A nanobody against a seven-in-absentia TRAF-like domain

The target is a seven-in-absentia protein TRAF-like domain-containing protein from seed plants: MCKAIDWHCLPFSISQHDQVFNCFGRQFCLHFETFLLGTSPVYMAFLRFMGTEDEAREYSYSLEVGGNGRKLTWQGVPRSIQDSHQKVRDSQDGLIIHRNLALFFSGGERQELKLKVSGRIWKEQ

The starting nanobody, numbered sequentially along its chain: EVQLVESGGGLVQAGESLRLSCAASGSLSKYMAMGWYRQPPGKQREGVAAITSDGDANYAESVKGRFAISKANAKNTVYLQMNSLRPEDTAVYYCKVFTLLSEYWGQGTQVTVSS

Modelled complex:
């Protein structure tokens, strides 16, 4: 099981963050993006694996974001780096965070958004 | 704290085009997203098109291929190009912006499409 990850989101002028980390001798890219769900904006966090789709199926991951007594958790299989950001977003295959909930987790009174996203990666057996 | 002024509505015949404009009092680059919504007679307000600050756009199925949303950051203005208009597109059209903390609506502009 790989370690938790932390990062800060500043949605003011920034719509995408990427962070690469190593687990099991392989590389995974965490994405945090704004996208439109219908005509309403949301945040989405998801993991892409730097390898093929077949290899990605060997893993599972979870992401968690929270604060102020609440949390939101997603669990899934990482996408392959071969899948575009758009393909992942269109399938909604990741942690979707509505704007009001993100503000609640961040404390709700700032001109910038600060979210702590934690995660784990493991192998399916 | 954001003021939005829509213009460009009117009466047109089916098959014609209109371009709506929404002038914002603040910089568009600071908004999370901007969009157009409409309220047809006797119906609830519904989403038409939206665009993120970085230019990704999405559309309601009923308008895909006919409507195009765009923005001009230098003019603080969001546009809706409406082509091949149909009588069912008749509605009050509203501009909306999403900031980090809030959502702001314009007062709306009437679009009427006669057959």
């Amino acid at each position: 099981m790989c370690k938790a990850i932390d990062w800060h989101c500043l949605p003011f002028s920034i719509s995408q963050h990427d962070q690469v980390f190593n687990c099991f001798g392989r590389q995974f890219c965490l994405h945090f993006e704004t996208f439109l769900l219908g005509t309403s904006p949301v945040y989405m966090a998801f993991l892409r694996f730097m390898g093929t789709e077949d290899e990605a199926r060997e893993y599972s991951y979870s992401l968690e974001v929270g604060g102020n007594g609440r949390k939101l958790t997603w669990q899934g299989v990482p996408r392959s780096i071969q899948d575009s950001h758009q393909k992942v977003r269109d399938s909604q295959d990741g942690l979707i965070i509505h704007r009001n909930l993100a503000l609640f987790f961040s404390g709700g009174e700032r001109q910038e958004l600060k979210l702590k996203v934690s995660g784990r990666i493991w192998k399916e057996q | 704290e954001v003021q939005l002024v829509e213009s460009g509505g009117g009466l047109v015949q089916a098959g014609e085009s209109l371009r709506l404009s929404c002038a914002a009092s603040g910089s568009l680059s600071k908004y999370m997203a901007m969009g157009w919504y409409r309220q047809p007679p006797g119906k609830q307000r519904e989403g038409v098109a939206a665009i993120t600050s970085d230019g990704d756009a999405n559309y309601a199925e009923s308008v895909k291929g006919r409507f195009a949303i765009s923005k001009a950051n230098a003019k603080n203005t969001v546009y809706l190009q409406m082509n091949s208009l149909r009588p069912e597109d008749t509605a009050v059209y509203y501009c909306k912006v999403f900031t980090l903390l809030s959502e702001y609506w314009g007062q709306g502009t009437q679009v009427t499409v006669s057959s």

Every structure and outcome here is computed by a prediction model, not measured in an assay.

Round 1. We mutate the binder's methionine 32 to phenylalanine and phenylalanine 98 to leucine. Both touch target Pro41, and Met32, in CDR1, also meets Thr34, Tyr43 and Arg99. The prediction is a far worse binder, so we keep the starting design. No reliable pose emerges, but reshaping both residues may spoil the fit around that proline.

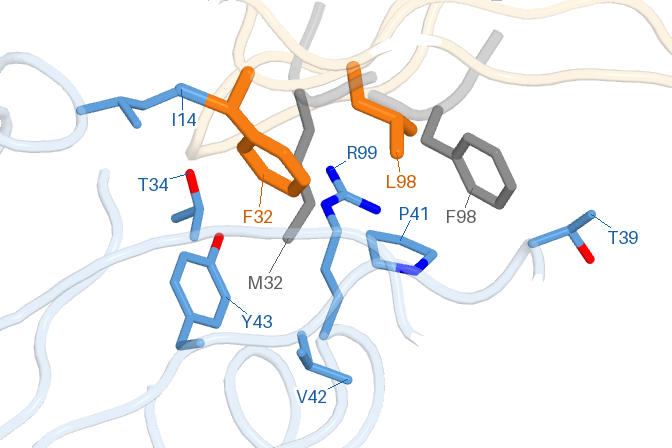
Methionine 32 to phenylalanine and phenylalanine 98 to leucine near target Pro41 and Tyr43, with old side chains gray, new ones orange and target residues blue. These views use one predicted model apiece and draw its polar contacts as dashes; the text follows the consensus of the predictions, so the two can differ.

Round 2. We change asparagine 58 to phenylalanine and threonine 99 to proline. Asn58 touches target Leu36 and hydrogen-bonds to Gly38's backbone; Thr99 bonds through its backbone to target Arg99. In the model this seems to hurt binding badly, and we drop it. The pose is uncertain, though phenylalanine cannot make Asn58's bond and proline constrains the backbone.

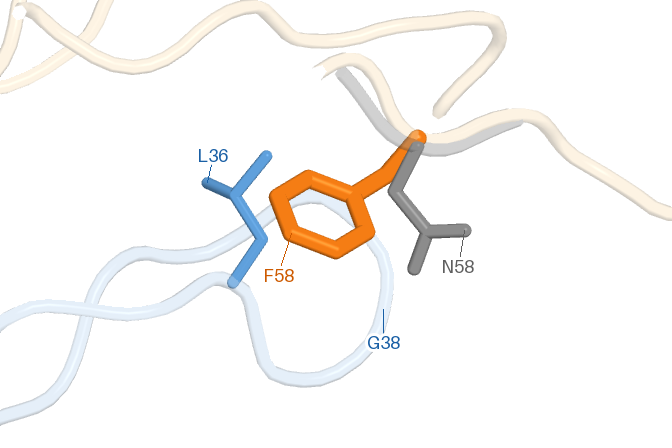
Asparagine 58 to phenylalanine, overlaid on the earlier pose, near target Leu36 and Gly38.

Round 3. Aspartate 56 goes to glutamate and glutamate 103 to isoleucine. The old residues form salt bridges with target Arg89 and Arg99, respectively. The predicted consequence is preserved binding, and we keep the start. Glu56 retains its bridge, while Ile103 only packs against target Arg99, suggesting that this second bridge is dispensable here.

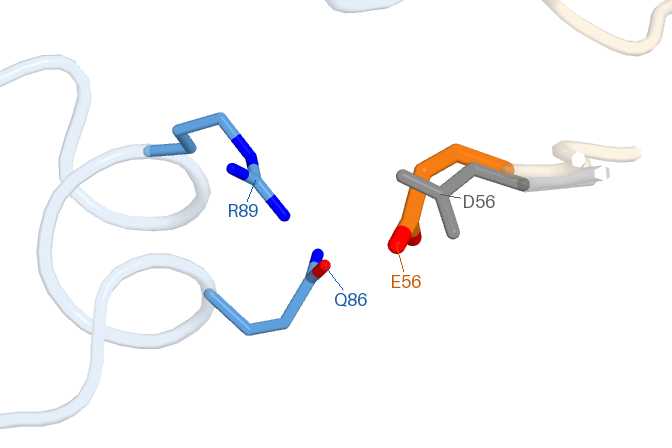
Aspartate 56 to glutamate near target Gln86 and Arg89.

Round 4. We mutate aspartate 54 to arginine and leucine 100 to methionine. In CDR2, Asp54 hydrogen-bonds to target Ser15; in CDR3, Leu100 contacts target Arg99, Leu103, Glu112 and Leu113. This binder is predicted to bind more avidly and becomes the best design so far. Arg54 bonds to target Gln16, despite Arg89's like charge nearby, and Met100 lies against target Pro11, Phe12 and Leu113. That hydrophobic patch plausibly suits a flexible methionine, but either mutation could be responsible.

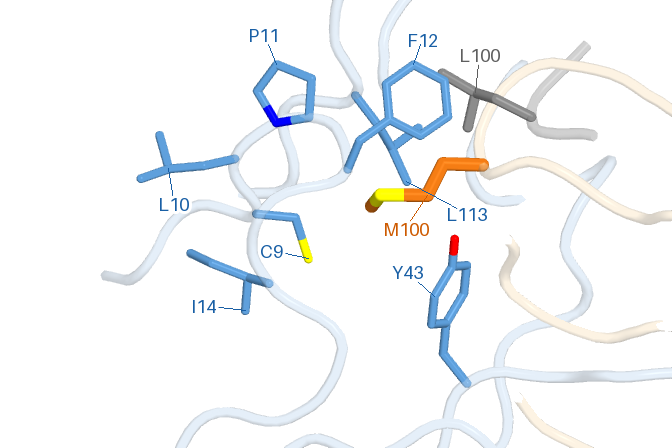
Leucine 100 to methionine near target Pro11, Phe12 and Leu113.

Round 5. We change isoleucine 51 to tyrosine and arginine 54 to leucine. Ile51 grazes target Leu36, and Arg54 bonds to target Gln16. The model calls this a much poorer binder, and we discard it. With no dependable pose, we can only suspect the lost polar contact or the tyrosine's bulk.

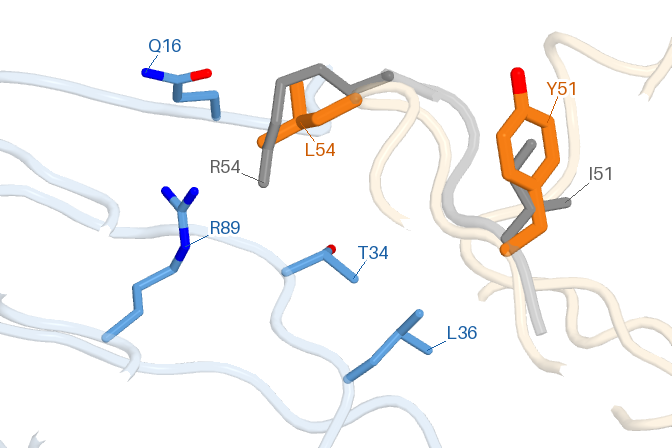
Isoleucine 51 to tyrosine and arginine 54 to leucine, overlaid on the earlier pose, near target Gln16 and Leu36.

Round 6. Methionine 100 goes to arginine and leucine 101 to valine. Met100 covers target Pro11, Phe12 and Leu113; Leu101 meets target Phe12, Arg110 and Gln111. The pair seems neutral for predicted binding and is not kept. Arg100 still reaches target Pro11 and Leu113, Val101 touches Leu103, and the binder's Arg54 gains a salt bridge to target Glu33. Gains and losses may cancel.

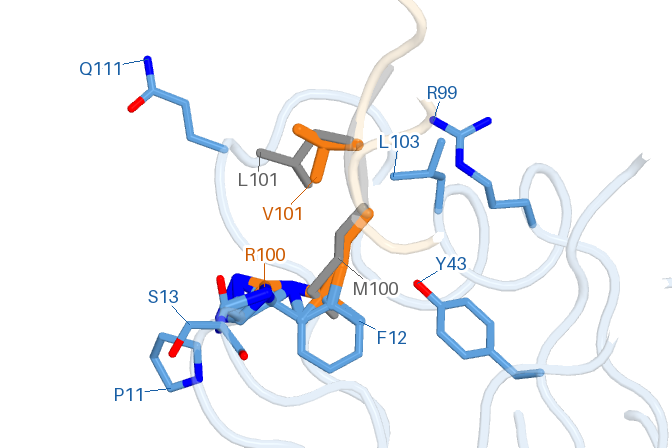
Methionine 100 to arginine and leucine 101 to valine near target Pro11, Phe12 and Leu103.

Round 7. We mutate asparagine 58 to valine and leucine 101 to histidine. Asn58 contacts target Leu36 and Gly38, and Leu101 contacts target Phe12, Arg110 and Gln111. The computed result is greatly weakened binding, so both go. Val58 touches target Leu36 and Thr39 but loses the Gly38 bond; His101 leaves Phe12 for Glu109 and Arg110's backbone. These exchanges hardly explain so large a drop.

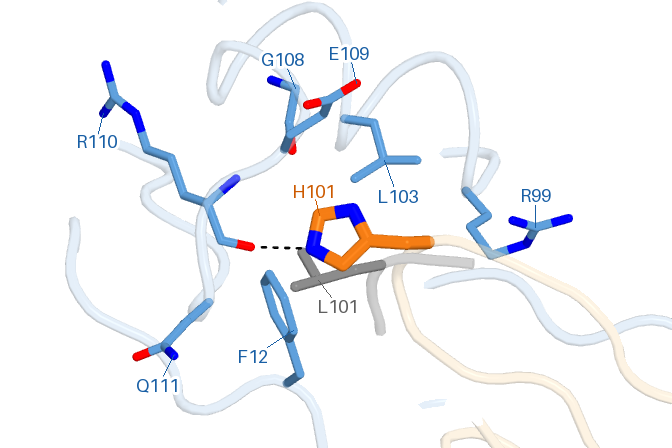
Leucine 101 to histidine near target Phe12, Glu109 and Arg110.

Round 8. We change only threonine 52, which rests on target Leu36, to tyrosine. The model expects tighter binding, making this the best design so far. The ring covers target Phe35 and Leu36, and the pose shifts. Binder Ser29 and Met32 gain backbone hydrogen bonds to target Ser15 and Thr34, while framework Tyr37 releases target Thr39. The broad ring probably seats the binder better along this strand.

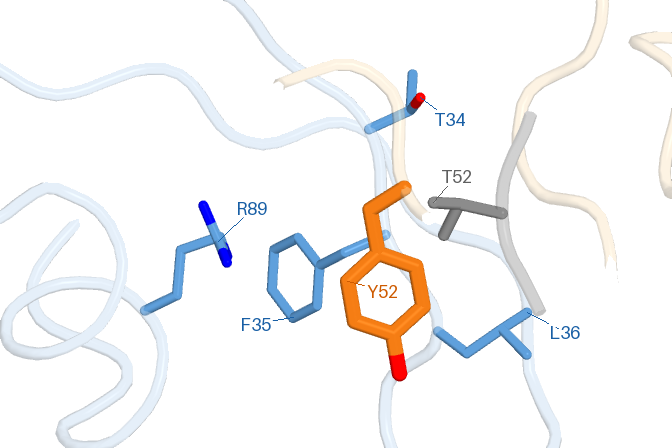
Threonine 52 to tyrosine near target Phe35 and Leu36.

Round 9. Leucine 101 goes to arginine and glutamate 103 to aspartate. Leu101 now touches target Gln111, and Glu103 packs and pairs with target Arg99. The prediction is a better binder, our new best design so far. Asp103 keeps the salt bridge, while Arg101 merely brushes the target around Leu103, Glu109 and Gln111. The contacts offer no clear explanation, and neither mutation can be credited alone.

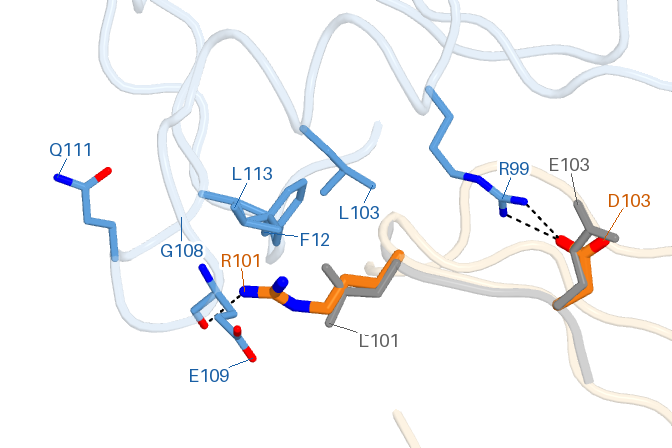
Leucine 101 to arginine and glutamate 103 to aspartate near target Arg99, Glu109 and Gln111.

Round 10. We mutate arginine 54 to methionine. In the current pose, Arg54 contacts target Gln16 and His85 and forms salt bridges with Asp18 and Glu33. This seems to damage predicted binding severely, and we keep arginine. The binder shifts, Met54 lands on target Gln27, and bonds to target Ser15 disappear. The positive charge probably anchors CDR2 at the acidic pair.

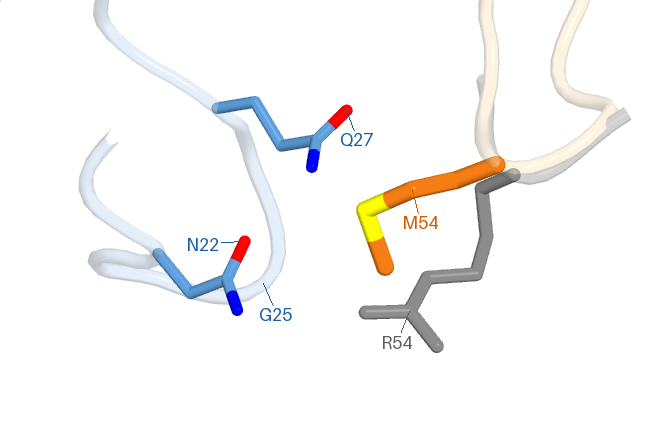
Arginine 54 to methionine near target Asn22 and Gln27, with the old binder overlaid on the new pose.

Round 11. We change alanine 33 to methionine and tyrosine 52 to arginine. Both lean on target Leu36, and Tyr52 also on Phe35. The modelled consequence is much weaker binding, and neither stays. No trustworthy pose results; methionine may crowd the site, or arginine may be repelled by target Arg89.

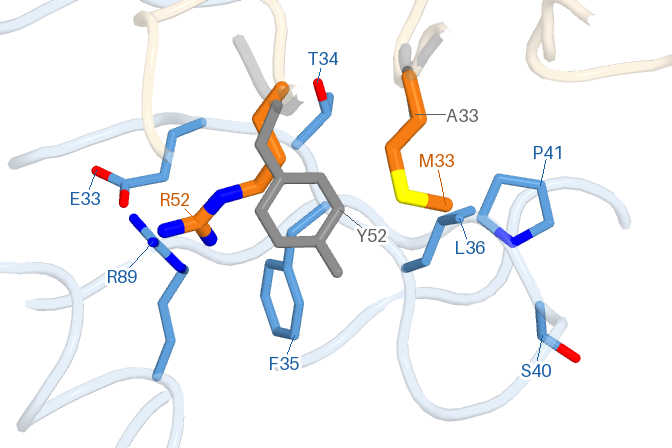
Alanine 33 to methionine and tyrosine 52 to arginine, overlaid on the earlier pose, near target Phe35, Leu36 and Arg89.

Round 12. Tyrosine 52 goes to leucine and phenylalanine 98 to isoleucine. Tyr52 covers target Phe35 and Leu36, and Phe98 spans target Leu36 and Pro41. This variant is predicted to bind far less avidly and is set aside. Leu52 retains the tyrosine's partners, but Ile98 loses target Leu36, and backbone bonds involving target Ser15 and Thr34 vanish. Hydrophobicity without the rings' shape may be insufficient.

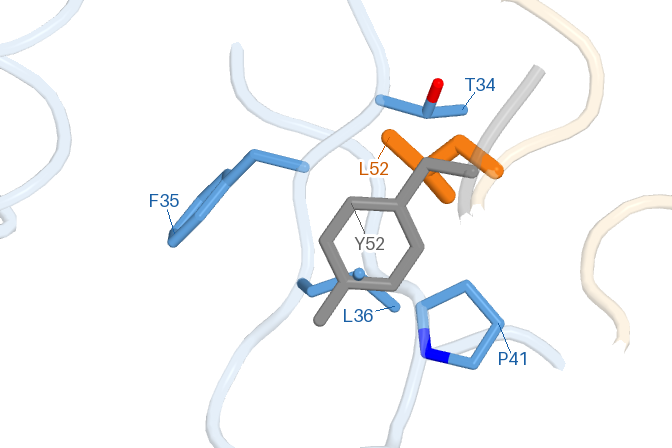
Tyrosine 52 to leucine near target Phe35 and Leu36, with the old binder overlaid on the new pose.

Round 13. We mutate arginine 54 to threonine and threonine 99 to aspartate. Arg54 pairs with target Asp18 and Glu33; Thr99's backbone bonds to target Arg99. The model indicates a far worse binder, which we drop. The pose is unresolved, but losing the arginine could suffice, as round 10 suggests.

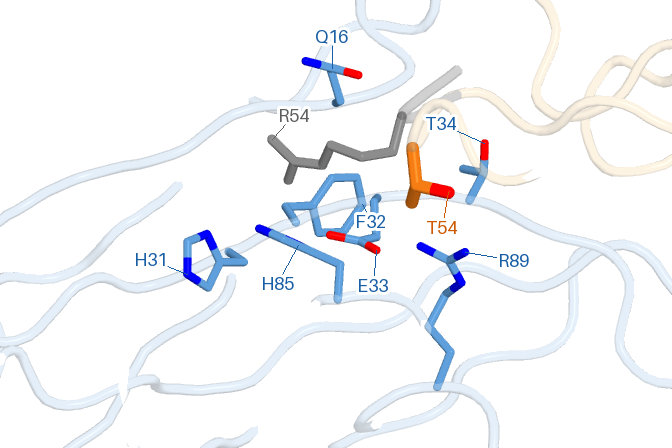
Arginine 54 to threonine, overlaid on the earlier pose, near target Gln16, Glu33 and His85.

Round 14. We change phenylalanine 98 to aspartate and serine 102 to glutamine. Phe98 sits on target Leu36 and Pro41, and Ser102's backbone bonds to target Arg99. Predicted binding appears to suffer heavily, so neither is kept. Asp98 gains a salt bridge to target Arg99 but leaves Leu36, and Gln102 only skims that arginine. The added bridge apparently cannot replace the lost packing and hydrogen bonds.

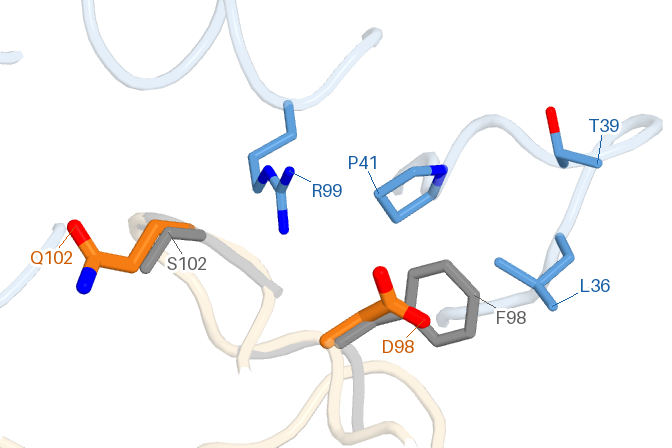
Phenylalanine 98 to aspartate and serine 102 to glutamine near target Leu36, Pro41 and Arg99.

Round 15. We return tyrosine 52, which lies on target Phe35 and Leu36, to threonine. The computed effect is sharply weakened binding, and tyrosine stays. Thr52 touches target Thr34 and Leu36 but misses Phe35. Binder Tyr37 regains target Thr39, while the backbone bonds won in round 8 are lost, supporting the idea that the ring sets the pose.

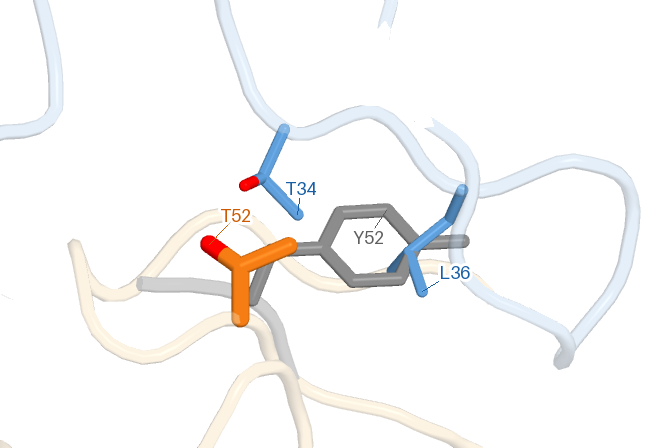
Tyrosine 52 to threonine near target Thr34 and Leu36, with the old binder overlaid on the new pose.

Round 16. Serine 53 goes to asparagine and phenylalanine 98 to glutamine. Ser53 hydrogen-bonds to target Ser15 and Thr34, and Phe98 covers target Leu36 and Pro41. We expect much looser binding from the model and discard the pair. The binder docks differently, with Asn53 grazing target Gln27 and Gln98 bonding to target Ile81's backbone. Serine's niche may be too tight for asparagine, or the ring's loss may dominate.

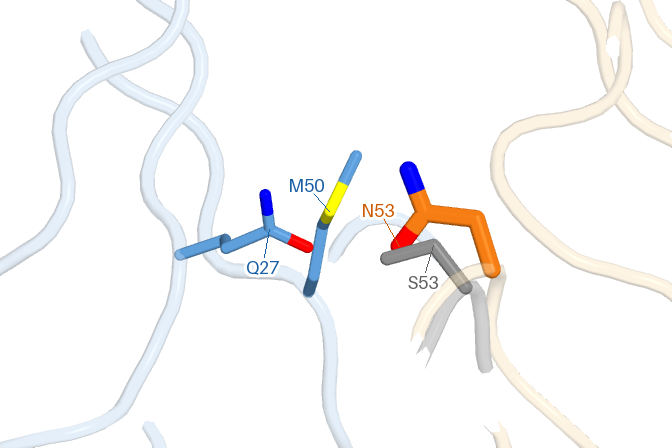
Serine 53 to asparagine near target Gln27 and Met50, with the old binder overlaid on the new pose.

Round 17. We mutate tyrosine 52 to glutamate and arginine 101 to phenylalanine. Tyr52 rests on target Phe35 and Leu36, while Arg101 lightly touches the target around Gln111. The prediction is a considerably worse binder, and we drop it. Glu52 pairs with target Arg89 but loses Leu36, Phe101 meets target Leu103 and Arg110, and bonds to target Ser15 break. Losing the tyrosine again is a plausible cause.

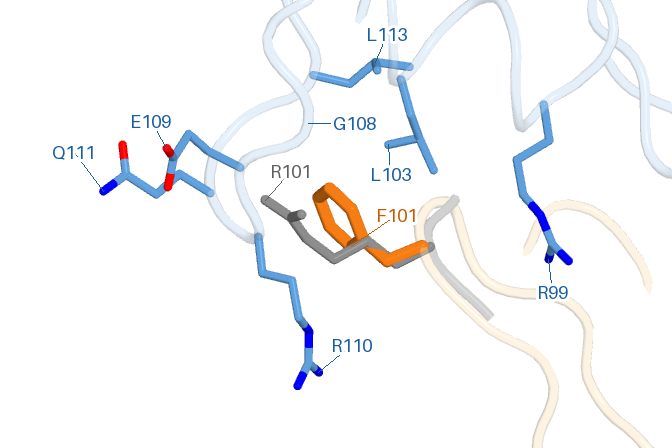
Arginine 101 to phenylalanine near target Leu103, Arg110 and Gln111.

The best design overall comes from round 9. It carries Tyr52, Arg54, Met100, Arg101 and Asp103, and is predicted to bind far better than the start: EVQLVESGGGLVQAGESLRLSCAASGSLSKYMAMGWYRQPPGKQREGVAAIYSRGDANYAESVKGRFAISKANAKNTVYLQMNSLRPEDTAVYYCKVFTMRSDYWGQGTQVTVSS

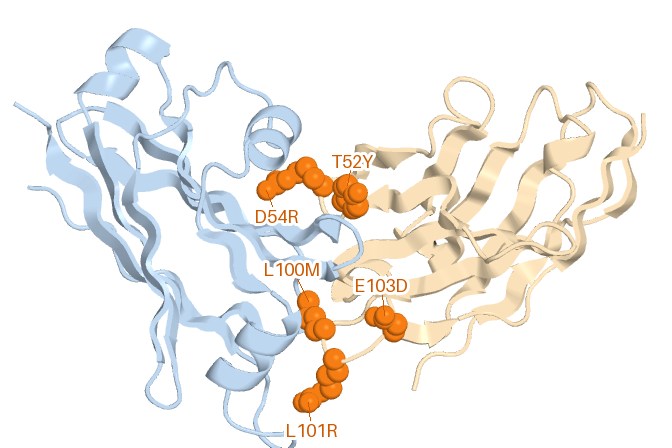
The final complex, with the target pale blue, the binder pale orange and side chains that differ from the start as orange spheres.

What does this target want? Most clearly, the predictions favor tyrosine at binder position 52, over target Phe35 and Leu36, and arginine at 54, facing target Asp18 and Glu33. Evidence from paired mutations suggests keeping a small Ser53 bonded to target Ser15 and Thr34, and Met32 and Phe98 around target Pro41. Acids at binder positions 56 and 103 complement target Arg89 and Arg99, although the latter seems optional, and a long side chain at 100 suits the patch around target Phe12. The predictions argue against removing the charge at 54, trading the rings at 52 and 98 for smaller or charged groups, even to gain a salt bridge, and disturbing the backbone bonds to target Ser15 and Thr34.